Changing a minibinder against a four helix bundle protein

The target is a four helix bundle protein from a Verrucomicrobiota bacterium.

Target sequence: MKTKGTATALLGGLMEPLGRCLTTASAREILAVRADDSSRRRVEELADKCNSGTLSPEERAEYQLWVEVGDCVALLQAKARRYLADQPAA

Starting minibinder: MSFVEELAERLEELLDEIEEEYPDIELEVSASELSENTVEVRIRIENKKTGVTINLPIFVNALESLERHLEVIRLLVEYNIEEIEEAQ

This is the structural model for those sequences.
Amino acid sequence: MKTKGTATALLGGLMEPLGRCLTTASAREILAVRADDSSRRRVEELADKCNSGTLSPEERAEYQLWVEVGDCVALLQAKARRYLADQPAA
Amino acid sequence: MSFVEELAERLEELLDEIEEEYPDIELEVSASELSENTVEVRIRIENKKTGVTINLPIFVNALESLERHLEVIRLLVEYNIEEIEEAQ
Repeated sequence: MKTKGTATALLGGLMEPLGRCLTTASAREILAVRADDSSRRRVEELADKCNSGTLSPEERAEYQLWVEVGDCVALLQAKARRYLADQPAA
Repeated sequence: MSFVEELAERLEELLDEIEEEYPDIELEVSASELSENTVEVRIRIENKKTGVTINLPIFVNALESLERHLEVIRLLVEYNIEEIEEAQ
């Protein structure tokens, strides 16, 4: 598989195979995933610097990485939420 | 029309559709070119009842399918809306 552009576009192409791996237990675990407090604060700091135009080149690479990872996790969580919503009540 | 302009137009149409489904939510979009083929899209998601706002940055590649990106963006936006509506 060739990577082209963004991690979210790549992950979008993998959503069907990943969806076949879901169970009620794994979907709940995916939805529980959270960044720890220090990571969340770092991302917020980088976002503020991005808005003010003060990101260094290294910080810009770090910001893009955090954003893409977060979006990938959110995509998986969206699938997990949909999976649980489609399950019959036990 | 440039890629960025087409992307912005399509995103505004998509976001208008979503706002119709979620009457308590306001969406705004901006796009800026990060590099030759990479655009950063920023979507502001606001719950008008609570004032809670999320800024959702998404990177889009001009060489990838625009339709694929729009599908991904819809999923991400809707997921984030559901999160801020359920957070009480």

All structures and binding outcomes described here are computed rather than measured.

The first mutant is L34->M/N61->S/E64->I/Y79->F. In the starting binder, our first parent, L34, N61 and E64 touch target R60, G5 and A9 respectively, while Y79 lies against target L31, A74, Q77, A78 and R81 and hydrogen-bonds to Q77. These changes yield a much looser predicted binder. No reliable bound structure emerges, so contacts cannot show which change is responsible.

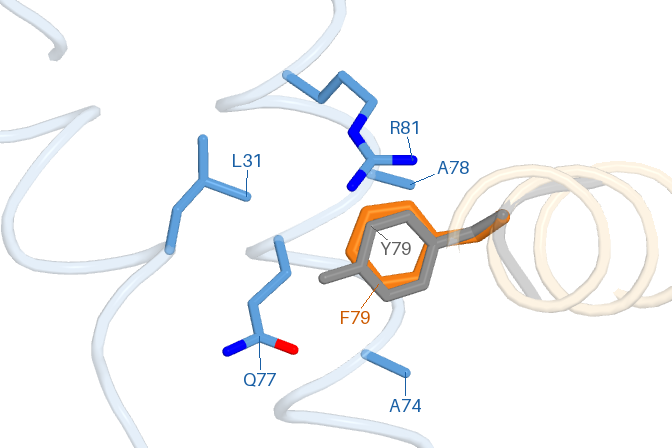
Y79->F overlaid on the parent's pose, with the old side chain gray, the new one orange, and target L31, A74, Q77, A78 and R81 blue. The close-ups each come from a single predicted structure, whose polar contacts are dashed; the text follows the consensus of the predictions, so the two can differ.

In E40->H/L75->E, the old strand glutamate grazes target C50 and Y63, and the leucine, on the binder's second helix, rests against the target's own L75. The pair appears to favor predicted binding, and this mutant becomes the parent. H40 keeps the same faint contacts, E75 brushes target L75 and K79, and binder N61 gains a hydrogen bond to the backbone of target K4. An acid may suit the nearby lysine, though neither change is tested alone.

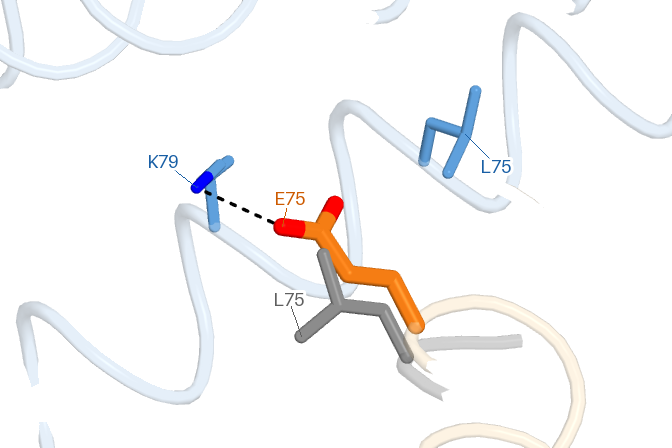
Binder L75->E beside target L75 and K79.

E82->D/E83->R alters two helix glutamates that form salt bridges with target R81. The mutant is predicted to perform like the parent, which stays. D82 keeps its bridge while R83 only skims R81, suggesting that the bridge from position 83 is dispensable here.

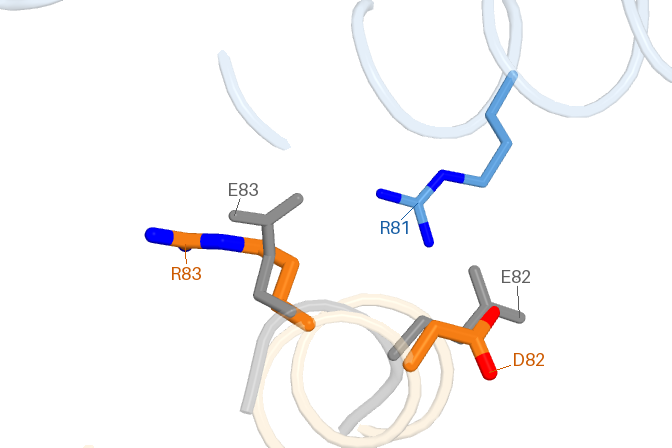
E82->D/E83->R beside target R81.

Next is L34->M/I58->V/Y79->F. L34 touches target R60, I58 grazes target V67 and D71, and Y79 covers target A74, Q77, A78 and R81, hydrogen-bonding to Q77. Binding is expected to rise, and all three changes carry forward. M34 adds a backbone hydrogen bond with target R60. F79 gives up the bond to Q77 but reaches target L31 and makes a backbone hydrogen bond with R81, so the ring may matter more than the hydroxyl. Since M34 and F79 were also in the first mutant, its setback probably involved its loop changes or its different parent.

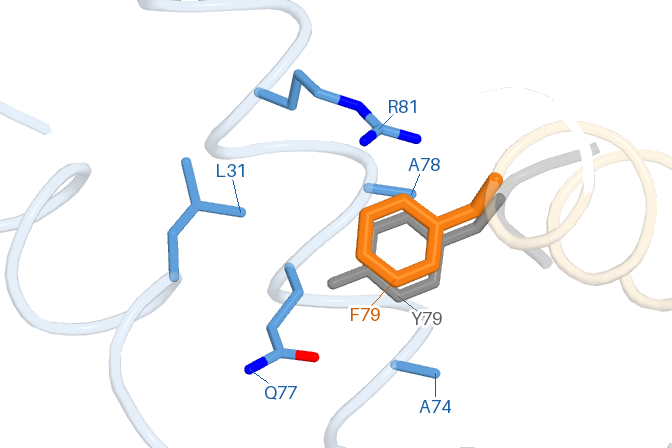
Y79->F among target L31, A74, Q77, A78 and R81.

R42->I/F79->V replaces that ring and a strand arginine that hydrogen-bonds to target N51. There is reason to expect much weaker binding. I42 cannot make the hydrogen bond, V79 reaches only target A78, and neighboring helix residues lose packing too. Valine seems too small for the patch, although either loss could matter.

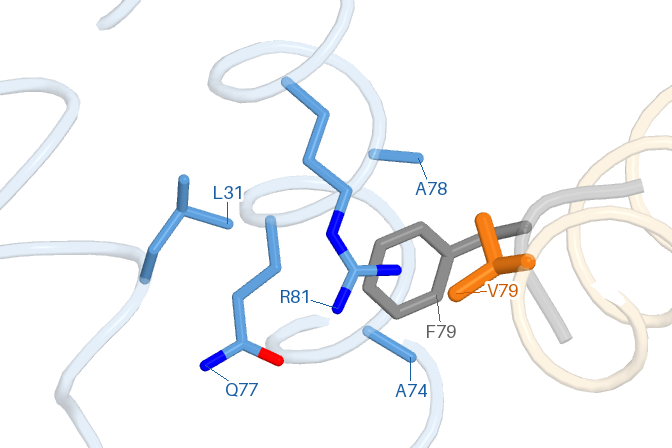
F79->V among target L31, A74, Q77, A78 and R81.

In P57->S/V60->I/F79->M/E83->K, the parent's P57 sits against target V67, V60 grazes target T6, F79 covers the patch around target A78, and E83 pairs with target R81. The result is a far looser predicted binder, with no dependable placement on the target. Losing the ring and putting lysine beside an arginine are both plausible costs.

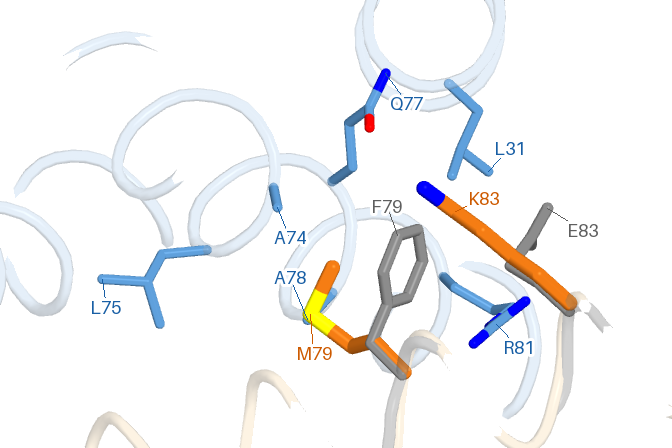
F79->M/E83->K overlaid on the parent's pose, near target L31, A74, Q77, A78 and R81.

V72->I/E82->L changes a helix valine touching target T8 and L75 and a glutamate bridging to target R81. The pair looks neutral for predicted binding and is not kept. I72 retains only target L75, and L82 leans on R81 without a salt bridge. The neighboring binder acids may make that charge expendable.

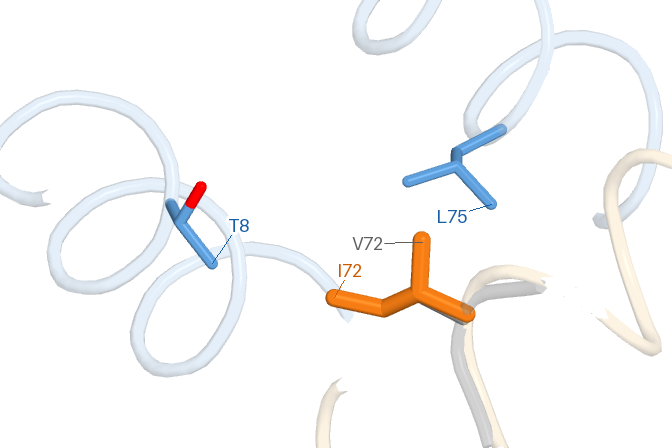
V72->I beside target T8 and L75.

F59->R/E64->S/L76->F/E86->D spans strand, loop and helix. F59 lies on target Y63, Q64 and V67, E64 touches target G5, L76 fits against target D71, A74 and L75, and E86 grazes target R81. The mutant badly underperforms the parent in prediction, and its position on the target is uncertain. A charge at 59 or extra bulk at 76 could disrupt the packing.

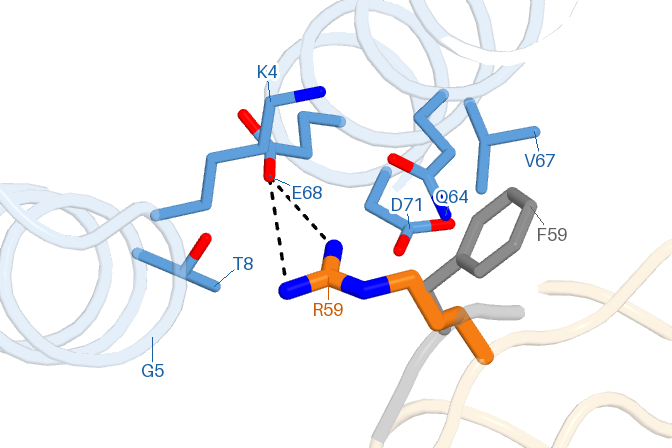
F59->R with nearby target residues, including Q64, V67, E68 and D71.

For E64->N/V72->I, where the old residues touch target G5 and target T8 and L75 respectively, binding is expected to hold, and the parent stays. N64 hydrogen-bonds to the backbone of target T6, I72 adds target A9, and binder E83 bridges to target R34, while binder R68 loses A9. New contacts need not bring a net gain.

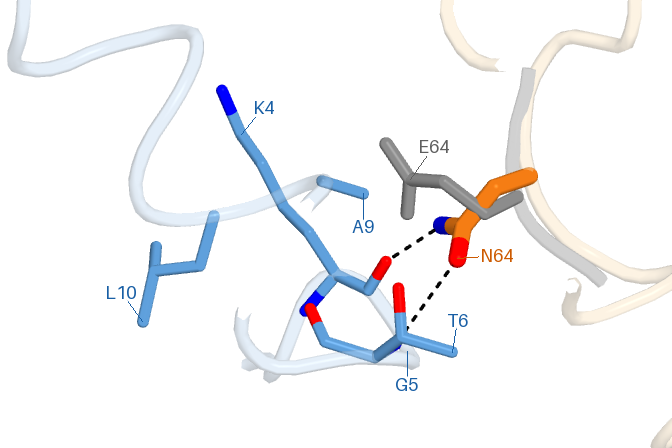
E64->N near target K4, G5, T6, A9 and L10.

T38->Y/P57->N/F59->L alters the strands, where T38 grazes target Q64, P57 meets target V67, and F59 spans target Y63, Q64 and V67. We should expect much weaker binding. Y38 reaches target T6 and N57 hydrogen-bonds to target Y63, but L59 loses Y63, and binder R68 and H69 lose target A9 and T6. The additions apparently cannot replace the original packing.

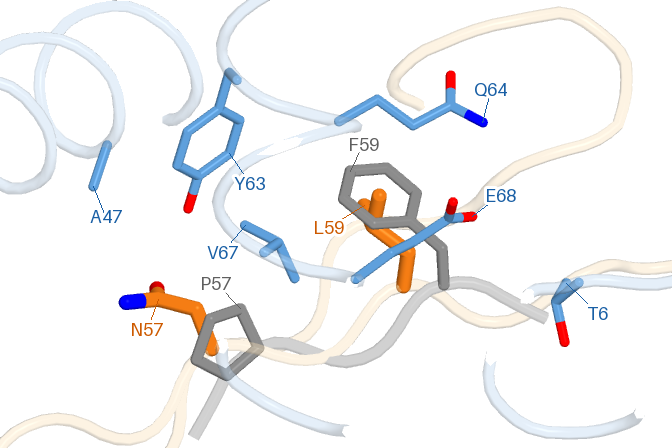
P57->N/F59->L near target Y63, Q64, V67 and E68.

E75->F/E83->Q replaces the acids that pair with target K79 and R81. Applied to the parent, it yields a much looser predicted binder, without a trustworthy complex. Position 83 tolerated arginine earlier, which points suspicion toward the change at 75.

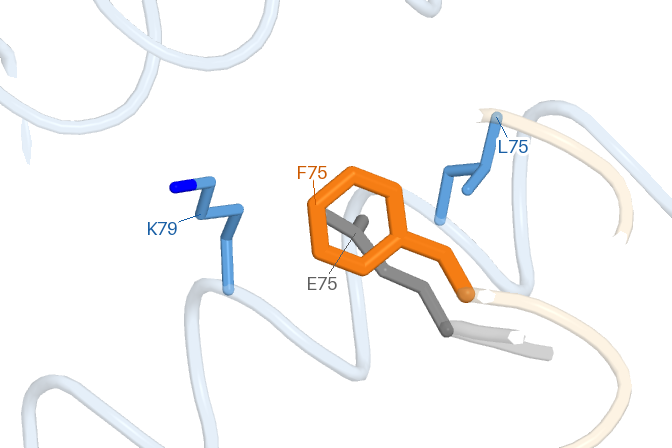
Binder E75->F beside target L75 and K79.

L76->M/F79->V/E82->K runs along the helix: L76 touches target D71, A74 and L75, F79 covers the adjoining patch, and E82 bridges to target R81. Together the changes appear to disfavor predicted binding strongly. No clear binding mode remains. Valine at 79 again accompanies a large drop, though K82 might also repel R81.

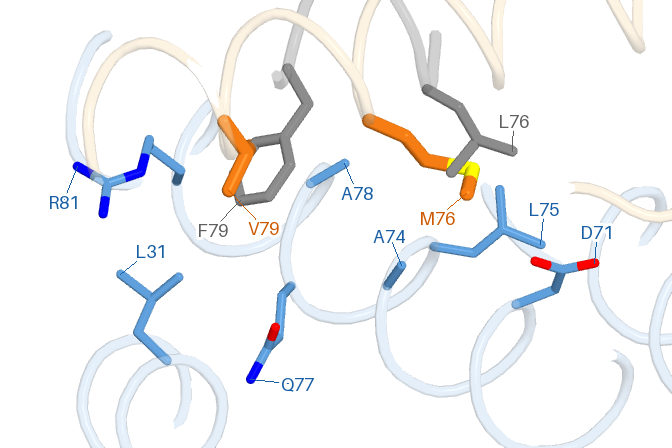
L76->M/F79->V near target L31, D71, A74, L75, A78 and R81.

F59->T/E64->S/E75->R/F79->W replaces the ring on target V67, the loop contact with target G5, the bridge to target K79 and the ring on target A78. The mutant is computed to fall far short of the parent and cannot be placed reliably. Threonine may be too small, arginine repelled or tryptophan too large, but these effects cannot be separated.

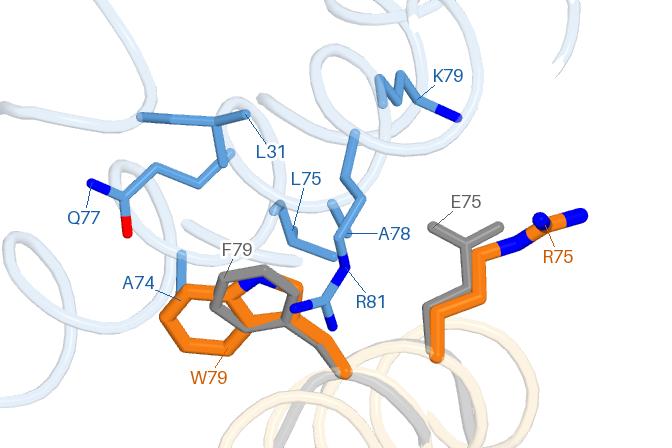
E75->R/F79->W overlaid on the parent's pose, near target L31, L75, A78, K79 and R81.

M34->L/H40->E/L76->F/F79->Y combines three reversions with a larger residue at 76. M34 contacts target R60, H40 grazes target C50 and Y63, and L76 and F79 lie along the target helix from D71 to R81. Binding is expected to fall sharply, and no convincing complex forms. The restored residues all sat in a bound structure at the start, making crowding by F76 the likeliest cause.

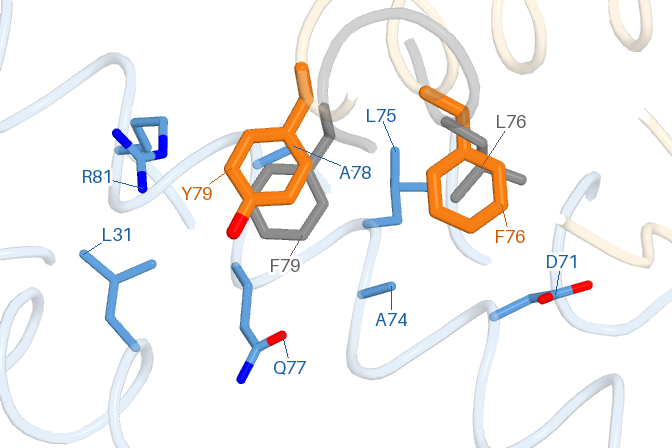
L76->F/F79->Y near target L31, D71, A74, L75, Q77 and R81.

In S35->D/E64->N/H69->S/N80->H, the old S35 and N80 have no lasting target contact, while E64 and H69 touch target G5 and T6. There is reason to expect stronger binding, and this mutant becomes the parent. D35 forms a salt bridge with target R60, N64 and H80 make only glancing contacts, and S69 has no steady partner. Binder E75 also gains target A78, and E83 bridges to target R34. The new charge pair at 35 is an appealing explanation, but no mutant isolates it.

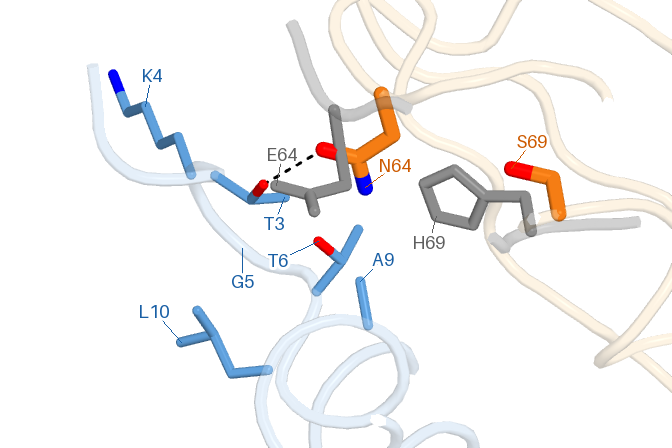
E64->N/H69->S near target K4, G5, T6 and A9.

F59->N/N64->Q replaces the ring lying on target Y63, Q64 and V67 and a loop residue skimming target T6 and A9. It yields a looser predicted binder. N59 holds only V67, and although binder M34 gains target Q64, D35 loses its bridge to target R60. A small polar side chain probably covers this surface poorly.

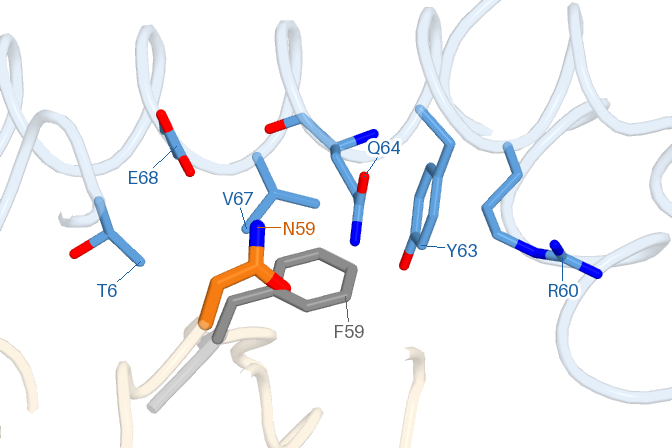
F59->N near target R60, Y63, Q64 and V67.

M34->I/F59->P changes the same ring and the methionine now resting on target C50 and R60. The pair appears to disfavor predicted binding heavily, leaving no reliable contacts to read. Proline removes both the aromatic surface and a backbone hydrogen-bond donor, so it may also distort the strand.

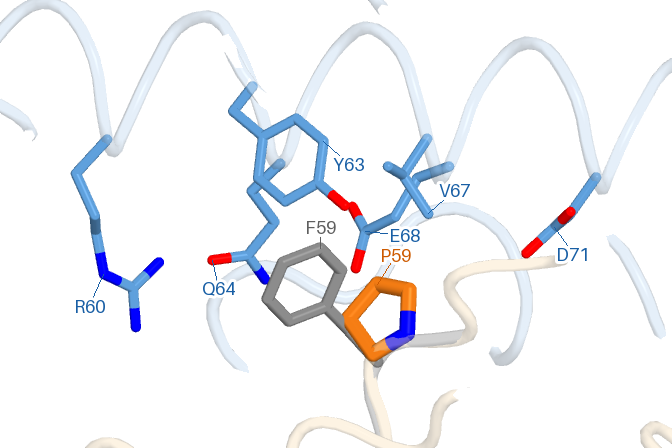
F59->P overlaid on the parent's pose, near target R60, Y63, Q64 and V67.

The best design overall carries L34->M/S35->D/E40->H/I58->V/E64->N/H69->S/L75->E/Y79->F/N80->H. It is predicted to bind far better than the start, and its interface is modelled with confidence.

Final sequence: MSFVEELAERLEELLDEIEEEYPDIELEVSASEMDENTVHVRIRIENKKTGVTINLPVFVNALNSLERSLEVIRELVEFHIEEIEEAQ

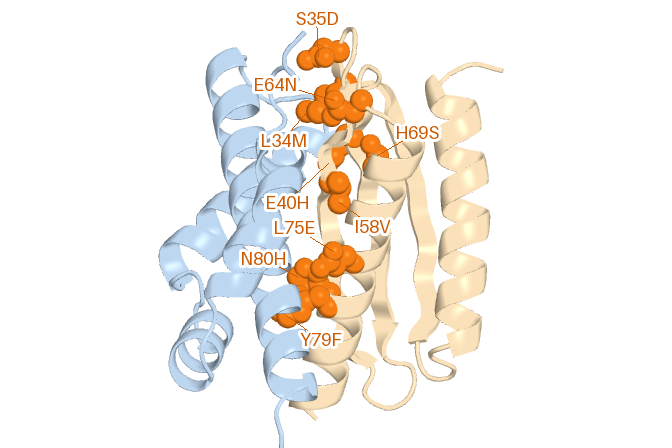
The final complex, with the target pale blue, the binder pale orange and side chains that differ from the start as orange spheres.

The predictions favor a binder with a hydrophobic center built around two phenylalanines. On the strand side, F59 covers target Y63, Q64 and V67, with P57 beside it. On the helix, F79 covers target L31, A74, Q77, A78 and R81, while the aliphatic V72 and L76 meet target L75.

Around that center, they favor polar partners, especially acids facing the target's basic residues. In the final model, binder D35 pairs with target R60 alongside the packing of M34, E75 pairs with target R82 (K79 in an earlier parent), and E82, E83 and E86 surround target R81, with E83 also reaching target R34. Binder H40 and R42 hydrogen-bond to target Y63 and N51.

The predictions tolerate isoleucine at 72 and the loss of one acid at 82 or 83. They disfavor mutants that replace F59, put valine, methionine or tryptophan at 79, enlarge L76 to phenylalanine, or swap E75 for an aromatic or basic residue. Each of those changes came with others, so these warnings are inferences from the pattern.